Substitutions in a minibinder against a SiaC family protein

The target is a SiaC family regulatory phosphoprotein domain-containing protein from Cytophagales.

Target sequence: MDELTCQDCNIQYAGQYEVVLIKGDLESPGCITRLKEVMVSISEHLKAQCTLRVYFALENSNKKIKHNVINFLEQLESVRSHKKSIRIFWLYPIGNNKVEHLGYFLQTSFSMTFAILPSY

Starting binder sequence: MTEEERLSRNADEVMAFQRENFPGLDLTDPQDFNIVVLTLAPEFLALTEEQYRTLARLVRERVAAEQ

Structure prediction before any mutation:
Amino acid sequence: MDELTCQDCNIQYAGQYEVVLIKGDLESPGCITRLKEVMVSISEHLKAQCTLRVYFALENSNKKIKHNVINFLEQLESVRSHKKSIRIFWLYPIGNNKVEHLGYFLQTSFSMTFAILPSY
Amino acid sequence: MTEEERLSRNADEVMAFQRENFPGLDLTDPQDFNIVVLTLAPEFLALTEEQYRTLARLVRERVAAEQ
Repeated sequence: MDELTCQDCNIQYAGQYEVVLIKGDLESPGCITRLKEVMVSISEHLKAQCTLRVYFALENSNKKIKHNVINFLEQLESVRSHKKSIRIFWLYPIGNNKVEHLGYFLQTSFSMTFAILPSY
Repeated sequence: MTEEERLSRNADEVMAFQRENFPGLDLTDPQDFNIVVLTLAPEFLALTEEQYRTLARLVRERVAAEQ
């Protein structure tokens, strides 16, 4: 799958609502490319605005997905200053223990505020 | 206004907000529904589980009616 086709994920920046969406399966090279692109938007957003909400709605949790998410969150911490509020909304389907547990693991690993929420 | 009437108006607001701002999301998908609802009005986190499920049902009914 080339980087211009993101069939397994939906990654969007909605600046007027100060929101980033990261949805789907983060394994494919196209989705990794979109993560890099949205980080540019996030960096520009935080030059002008004080808050950002980042929604994660992942379908899976495996070693590669975990690595890609950790790398993204490390970059996010590097562009955040103390005066900027970034809140992570970690959404998981009811019953998906692997995705839920990844959320709690990441919450303990990063300083940003996490809201870990079930989806019914 | 009854609670059901209020939740019905909230469902209308959710439909309009999604169409305007997140046209690629599917309100019948529980995760997409959460994203849309919490972006529109984070105070919906204060709803009881029953009220939230009712809101989701009312939204799903509206989606089906537009099909």

All structures and binding effects are computed rather than measured, and may be mistaken.

The first mutant changes binder Asn34 to Met, Ala41 to Phe and Arg53 to Lys. Its predicted effect on binding is an improvement, and it becomes the current lead. The starting design has no reliable pose, whereas Met34 in helix 2 now rests on target Leu91 and Leu117, a plausible match of hydrophobic side chains. Lys53 meets target Tyr120, and Phe41 makes no lasting contact.

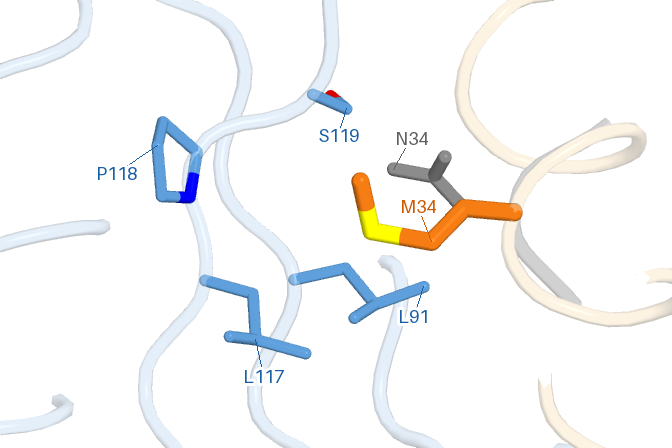
Binder Asn34 to Met near target Leu91 and Leu117, with the old side chain gray, the new one orange and target residues blue. In every panel, a dashed line is a polar contact in that particular model; the text goes by what most predictions agree on, which may be fewer bonds.

The mutant with Leu45 to Phe, Glu49 to Gln and Lys53 to Arg looks, in the prediction, like a worse binder than the current lead. Leu45 in helix 3 lies against target Phe89 and Leu117, contacts that the bulkier Phe loses. In helix 4, Gln49 only grazes target Tyr120 and Arg53 lets go of it. Any of these losses could be responsible.

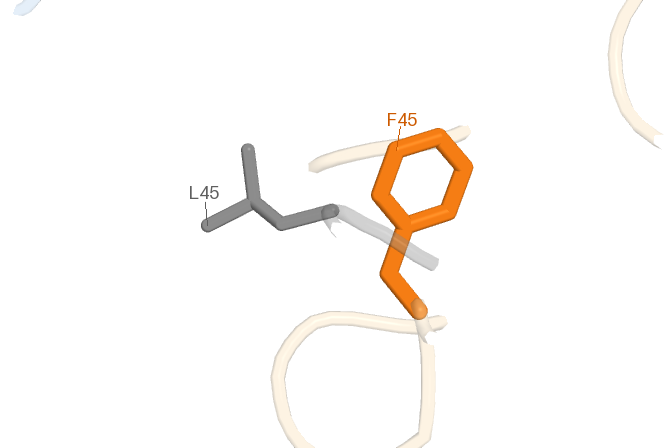
Leu45 to Phe, with the old binder overlaid on the new pose and no target residue near enough to draw.

With Phe22 to Tyr and Met34 to Asn, the binder is expected to bind far more loosely, and no dependable pose remains. The current lead sets loop residue Phe22 on target Ala14 and Met34 on the target's leucine pair. Polar Asn34 also occurs in the unsettled starting design, suggesting a need for a hydrophobic residue here, although Tyr22 may contribute.

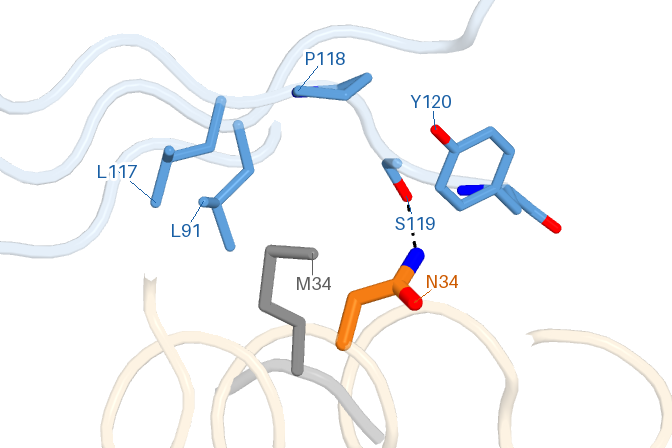
Met34 to Asn, with target Leu91, Leu117 and Tyr120.

After Asp32 to Glu and Glu49 to Tyr, predicted affinity sinks far below that of the current lead, again without a credible pose. Asp32 in helix 2 forms a salt bridge with target Lys23, while Glu49 leans on target Tyr120. Glu32 preserves the charge, so its extra length, the ring at position 49, or both may be at fault.

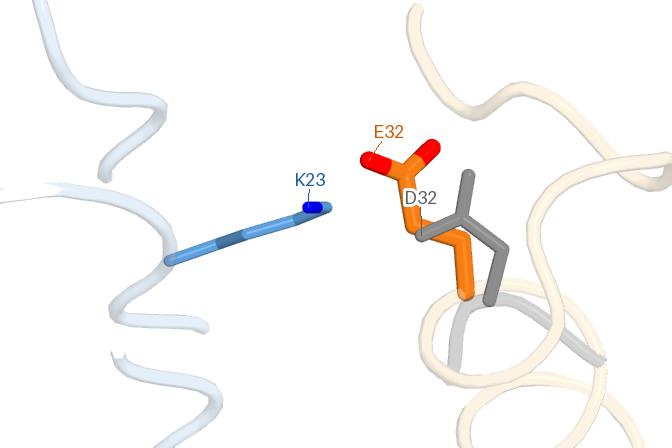
Asp32 to Glu, with target Lys23.

For Leu25 to Asn with Ile35 to Val, computed affinity falls. Ile35 in helix 2 spans target Leu21, Tyr55 and Leu91, but the shorter Val reaches only the tyrosine. Loop residue Leu25 also covers target Leu21, which Asn merely brushes. Both substitutions thin the hydrophobic contact, a likely cause of the decline.

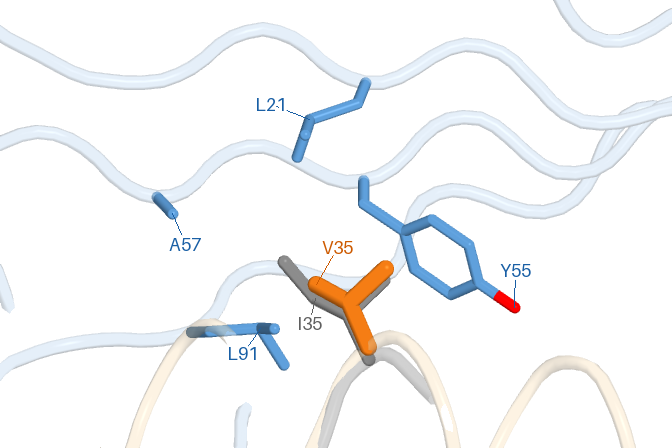
Ile35 to Val, with target Leu21, Tyr55 and Leu91.

Together, Met15 to Val, Asp29 to Lys and Thr39 to Gln are predicted to boost binding, and this mutant becomes the current lead. Thr39 in helix 2 touches target Tyr17 and makes a backbone hydrogen bond with target Arg53, whereas Gln39 lies against target Tyr55 and hydrogen bonds to it. Binder Gln31 also gains a hydrogen bond to the backbone of target Leu58. Neither Val15 nor Lys29 holds the target steadily, making Gln39 a plausible but unproven source of the gain.

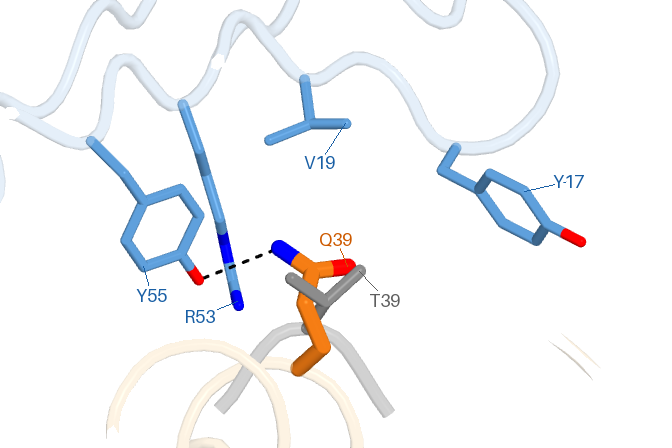
Thr39 to Gln, with target Tyr17, Arg53 and Tyr55.

The modelled effect of Tyr52 to Lys and Ala56 to Gln, both in helix 4, is an improvement, and both are carried forward. Lys52 gives up the contact that Tyr52 makes with target Tyr120, and position 56 skims that ring before and after. Binder Leu45 regains target Leu117, but other contacts disappear, so the contacts do not explain the result.

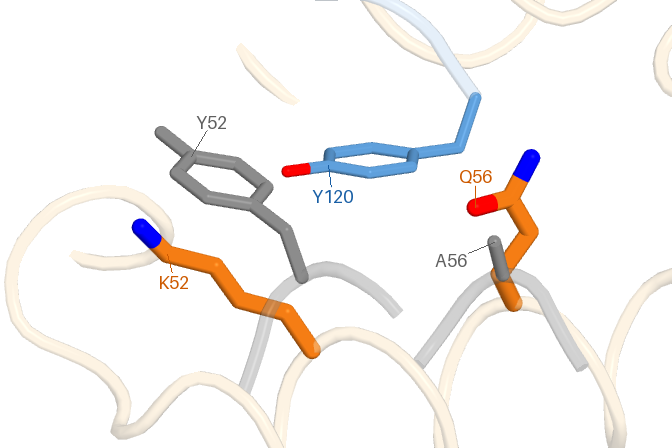
Tyr52 to Lys and Ala56 to Gln, with target Tyr120.

The Gln31 to Val mutant is modelled as a much worse binder than the current lead. From helix 2, Gln31 fits against target Ala57, Leu91 and Pro93 and hydrogen bonds to the backbone of target Leu58 and Leu91. Val retains only the alanine contact, and binder Met34 slips off target Leu91. This lone substitution suggests that the amide's reach and hydrogen bonds anchor the helix.

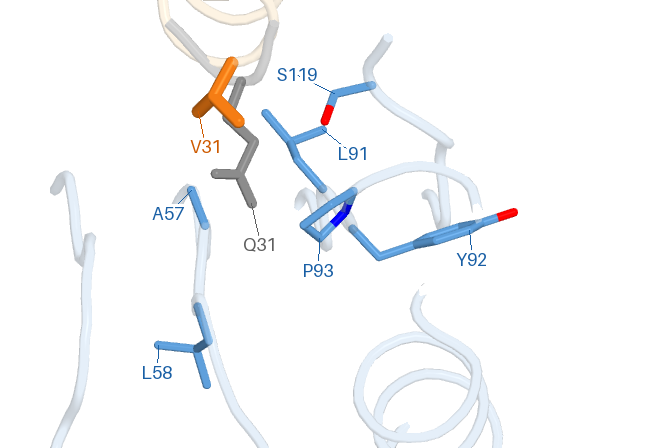
Gln31 to Val, with target Ala57, Leu58, Leu91 and Pro93.

Once Glu20 to Val, Asn21 to Met and Ile35 to Met are introduced, the binder is predicted to hold the target far more loosely. Position 20 in helix 1 stays clear of the target, while neighboring Met21 still touches target Tyr17 but lacks the hydrogen bond made by Asn. Met35 adds contact with target Ala57, yet binder Met34 and Leu38 lose target Leu91 and Phe89, respectively. The missing bond or a disturbed helix 2 could account for the drop.

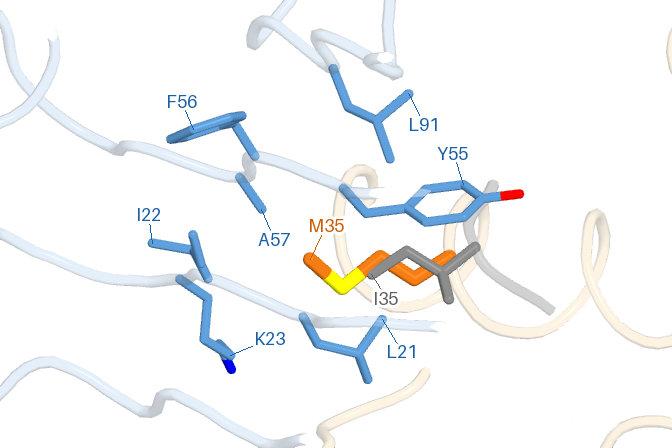
Ile35 to Met, with target Leu21, Tyr55 and Ala57.

With Phe22 to Ile, Pro30 to Ala and Leu38 to Val, affinity probably drops far below that of the current lead, and the prediction finds no trustworthy pose. Each replaces a contacting residue: Phe22 sits on target Tyr17, Pro30 on target Ser119 and Tyr120, and Leu38 on target Tyr55 and Phe89. Smaller side chains may fill these sites poorly, but their effects cannot be separated.

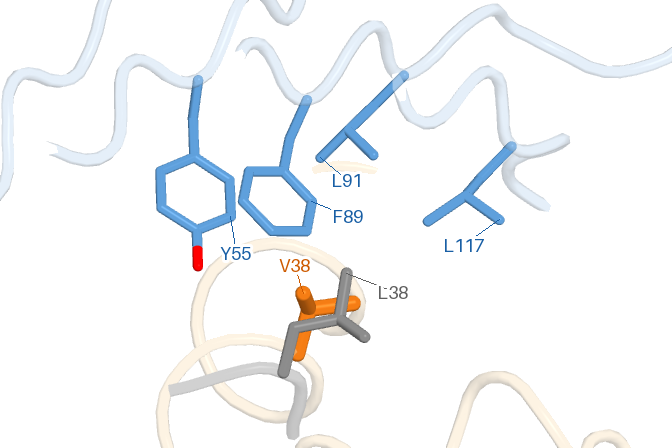
Leu38 to Val, with target Tyr55 and Phe89.

For Gln39 to Met with Arg60 to Tyr, predicted affinity falls. Met39 spreads over target Val19, Leu21 and Tyr55 and makes a backbone hydrogen bond with target Arg53, but loses the bond to the tyrosine. In helix 4, Tyr60 gives up the hydrogen bond from Arg60 to the backbone of target Tyr120. Broader hydrophobic contact apparently fails to compensate.

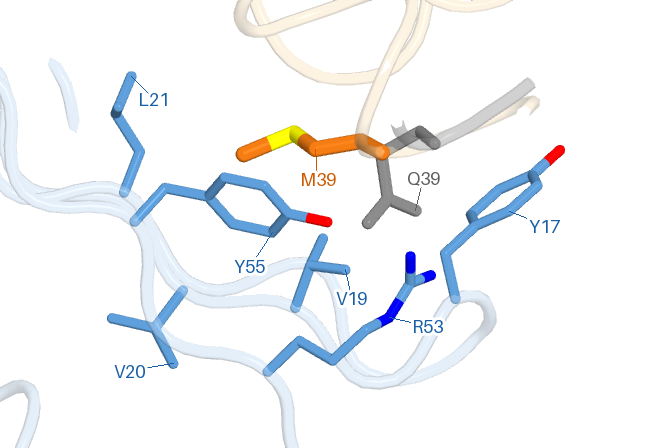
Gln39 to Met, with target Val19, Leu21, Arg53 and Tyr55.

In this binder, Asp32 to Ser sharply reduces predicted binding. The short, neutral Ser hardly reaches target Lys23, and the salt bridge disappears. With no other substitution involved, the charge pair appears essential, and the earlier Glu mutant hints that its geometry may matter too.

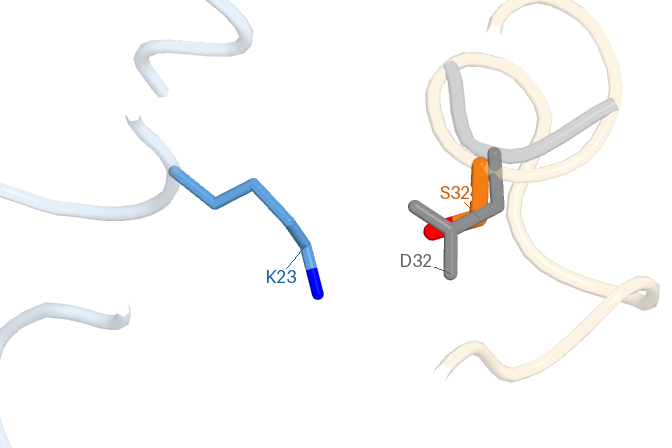
Asp32 to Ser, with target Lys23.

The computed effect of Gln56 to Ala is an improvement, giving a new current lead. Gln scarcely touches target Tyr120, whereas Ala sits against it, joined by binder Phe33, Met34 and Phe44. The small side chain probably leaves room for the ring to settle among them. Because this restores the original residue, the earlier paired gain can be traced to Lys52.

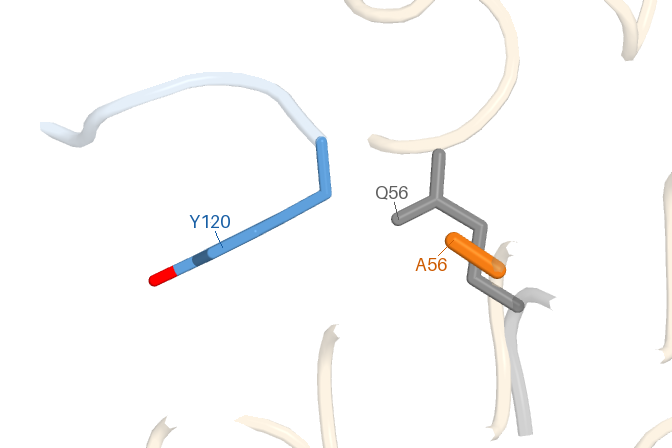
Gln56 to Ala, with target Tyr120.

The mutant with Asn21 to Phe and Gln39 to Phe looks, as modelled, like a worse binder than the current lead. Phe21 stays on target Tyr17, while Phe39 moves from target Tyr55 to target Tyr17, Val19 and Arg53. Neither ring reproduces the amide's hydrogen bond to a target tyrosine, a likely cost, as with Met at either position.

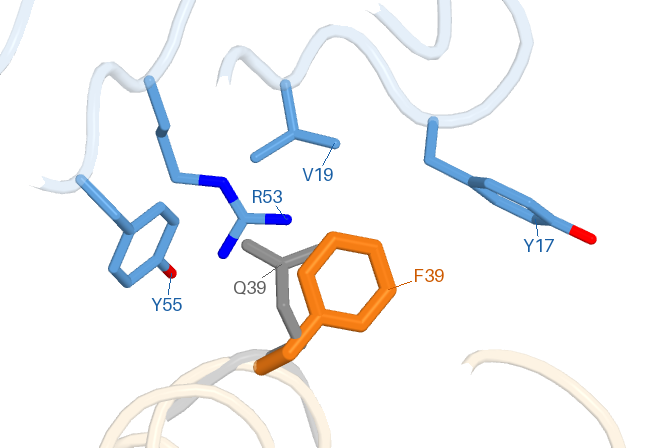
Gln39 to Phe, with target Tyr17, Val19, Arg53 and Tyr55.

With Asn21 to Lys, Phe33 to Tyr and Leu38 to Lys in place, the binder is expected to bind much more loosely. Lys21 loses the hydrogen bond to target Tyr17. Tyr33 in helix 2 draws back from target Tyr120, as do binder Phe44 and Ala56. Lys38 loses the backbone hydrogen bond with target Arg53 and puts a charge against target Tyr55, Phe89 and Leu117, probably a poor setting for it.

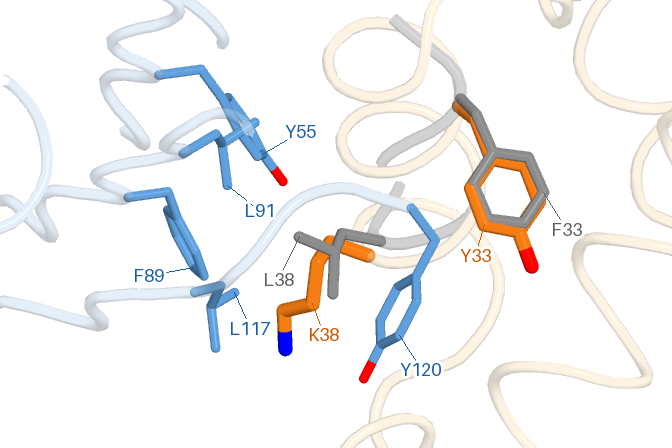
Leu38 to Lys and Phe33 to Tyr, with target Tyr55, Phe89, Leu117 and Tyr120.

After Phe44 to Met, predicted affinity slips below that of the current lead. Phe44 in helix 3 presses on target Tyr120, but Met makes no lasting contact, and binder Phe33 and Ala56 lose the tyrosine too. The rigid aromatic ring seems to help organize this cluster.

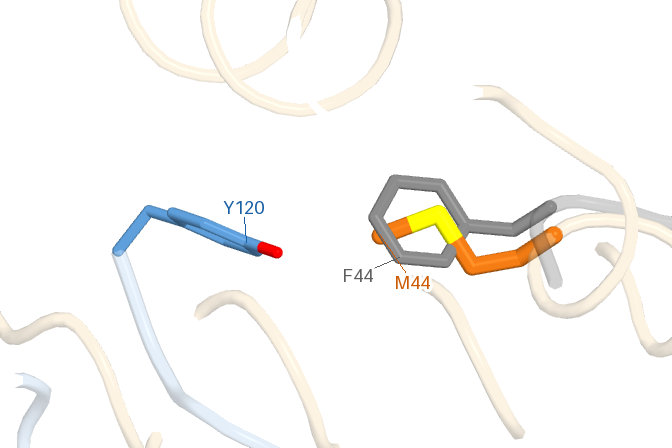
Phe44 to Met, with target Tyr120.

The best design overall is the Gln56 to Ala mutant, predicted to bind far better than the start and with a confidently modelled interface. It differs from the start by Val15, Lys29, Met34, Gln39, Phe41, Lys52 and Lys53.

Final binder sequence: MTEEERLSRNADEVVAFQRENFPGLDLTKPQDFMIVVLQLFPEFLALTEEQKKTLARLVRERVAAEQ

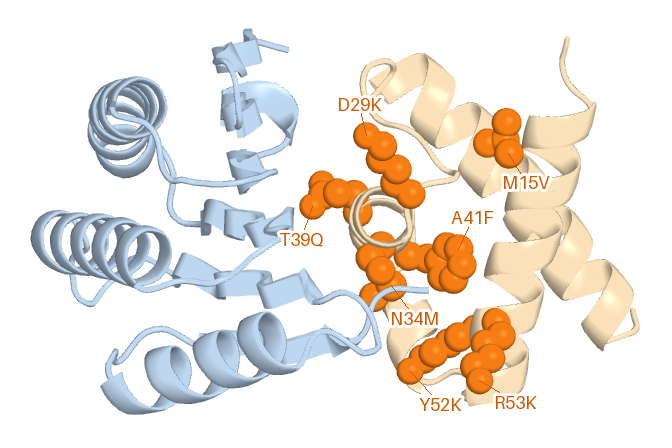
The final complex, with the target pale blue, the binder pale orange and side chains that differ from the start as orange spheres.

The predictions favor a binder that lays helix 2 across the target's strands, with hydrophobic Met34, Ile35 and Leu38 covering target Leu21, Tyr55, Phe89, Leu91 and Leu117, supported by binder Leu25 and Leu45. They also favor specific polar partners, most clearly Gln31 for the target backbone and Asp32 for target Lys23. Amides at binder positions 21 and 39 appear to suit target Tyr17 and Tyr55, although that evidence comes from combined substitutions. Target Tyr120 is best accommodated by an aromatic Phe44 and a small Ala56, with binder Phe33 and Lys52 alongside and Arg60 bonding to its backbone. On these predictions, a design should avoid shortening or charging the hydrophobic residues of helix 2, exchanging hydrogen bonds for nonpolar bulk, removing the salt bridge, or crowding target Tyr120.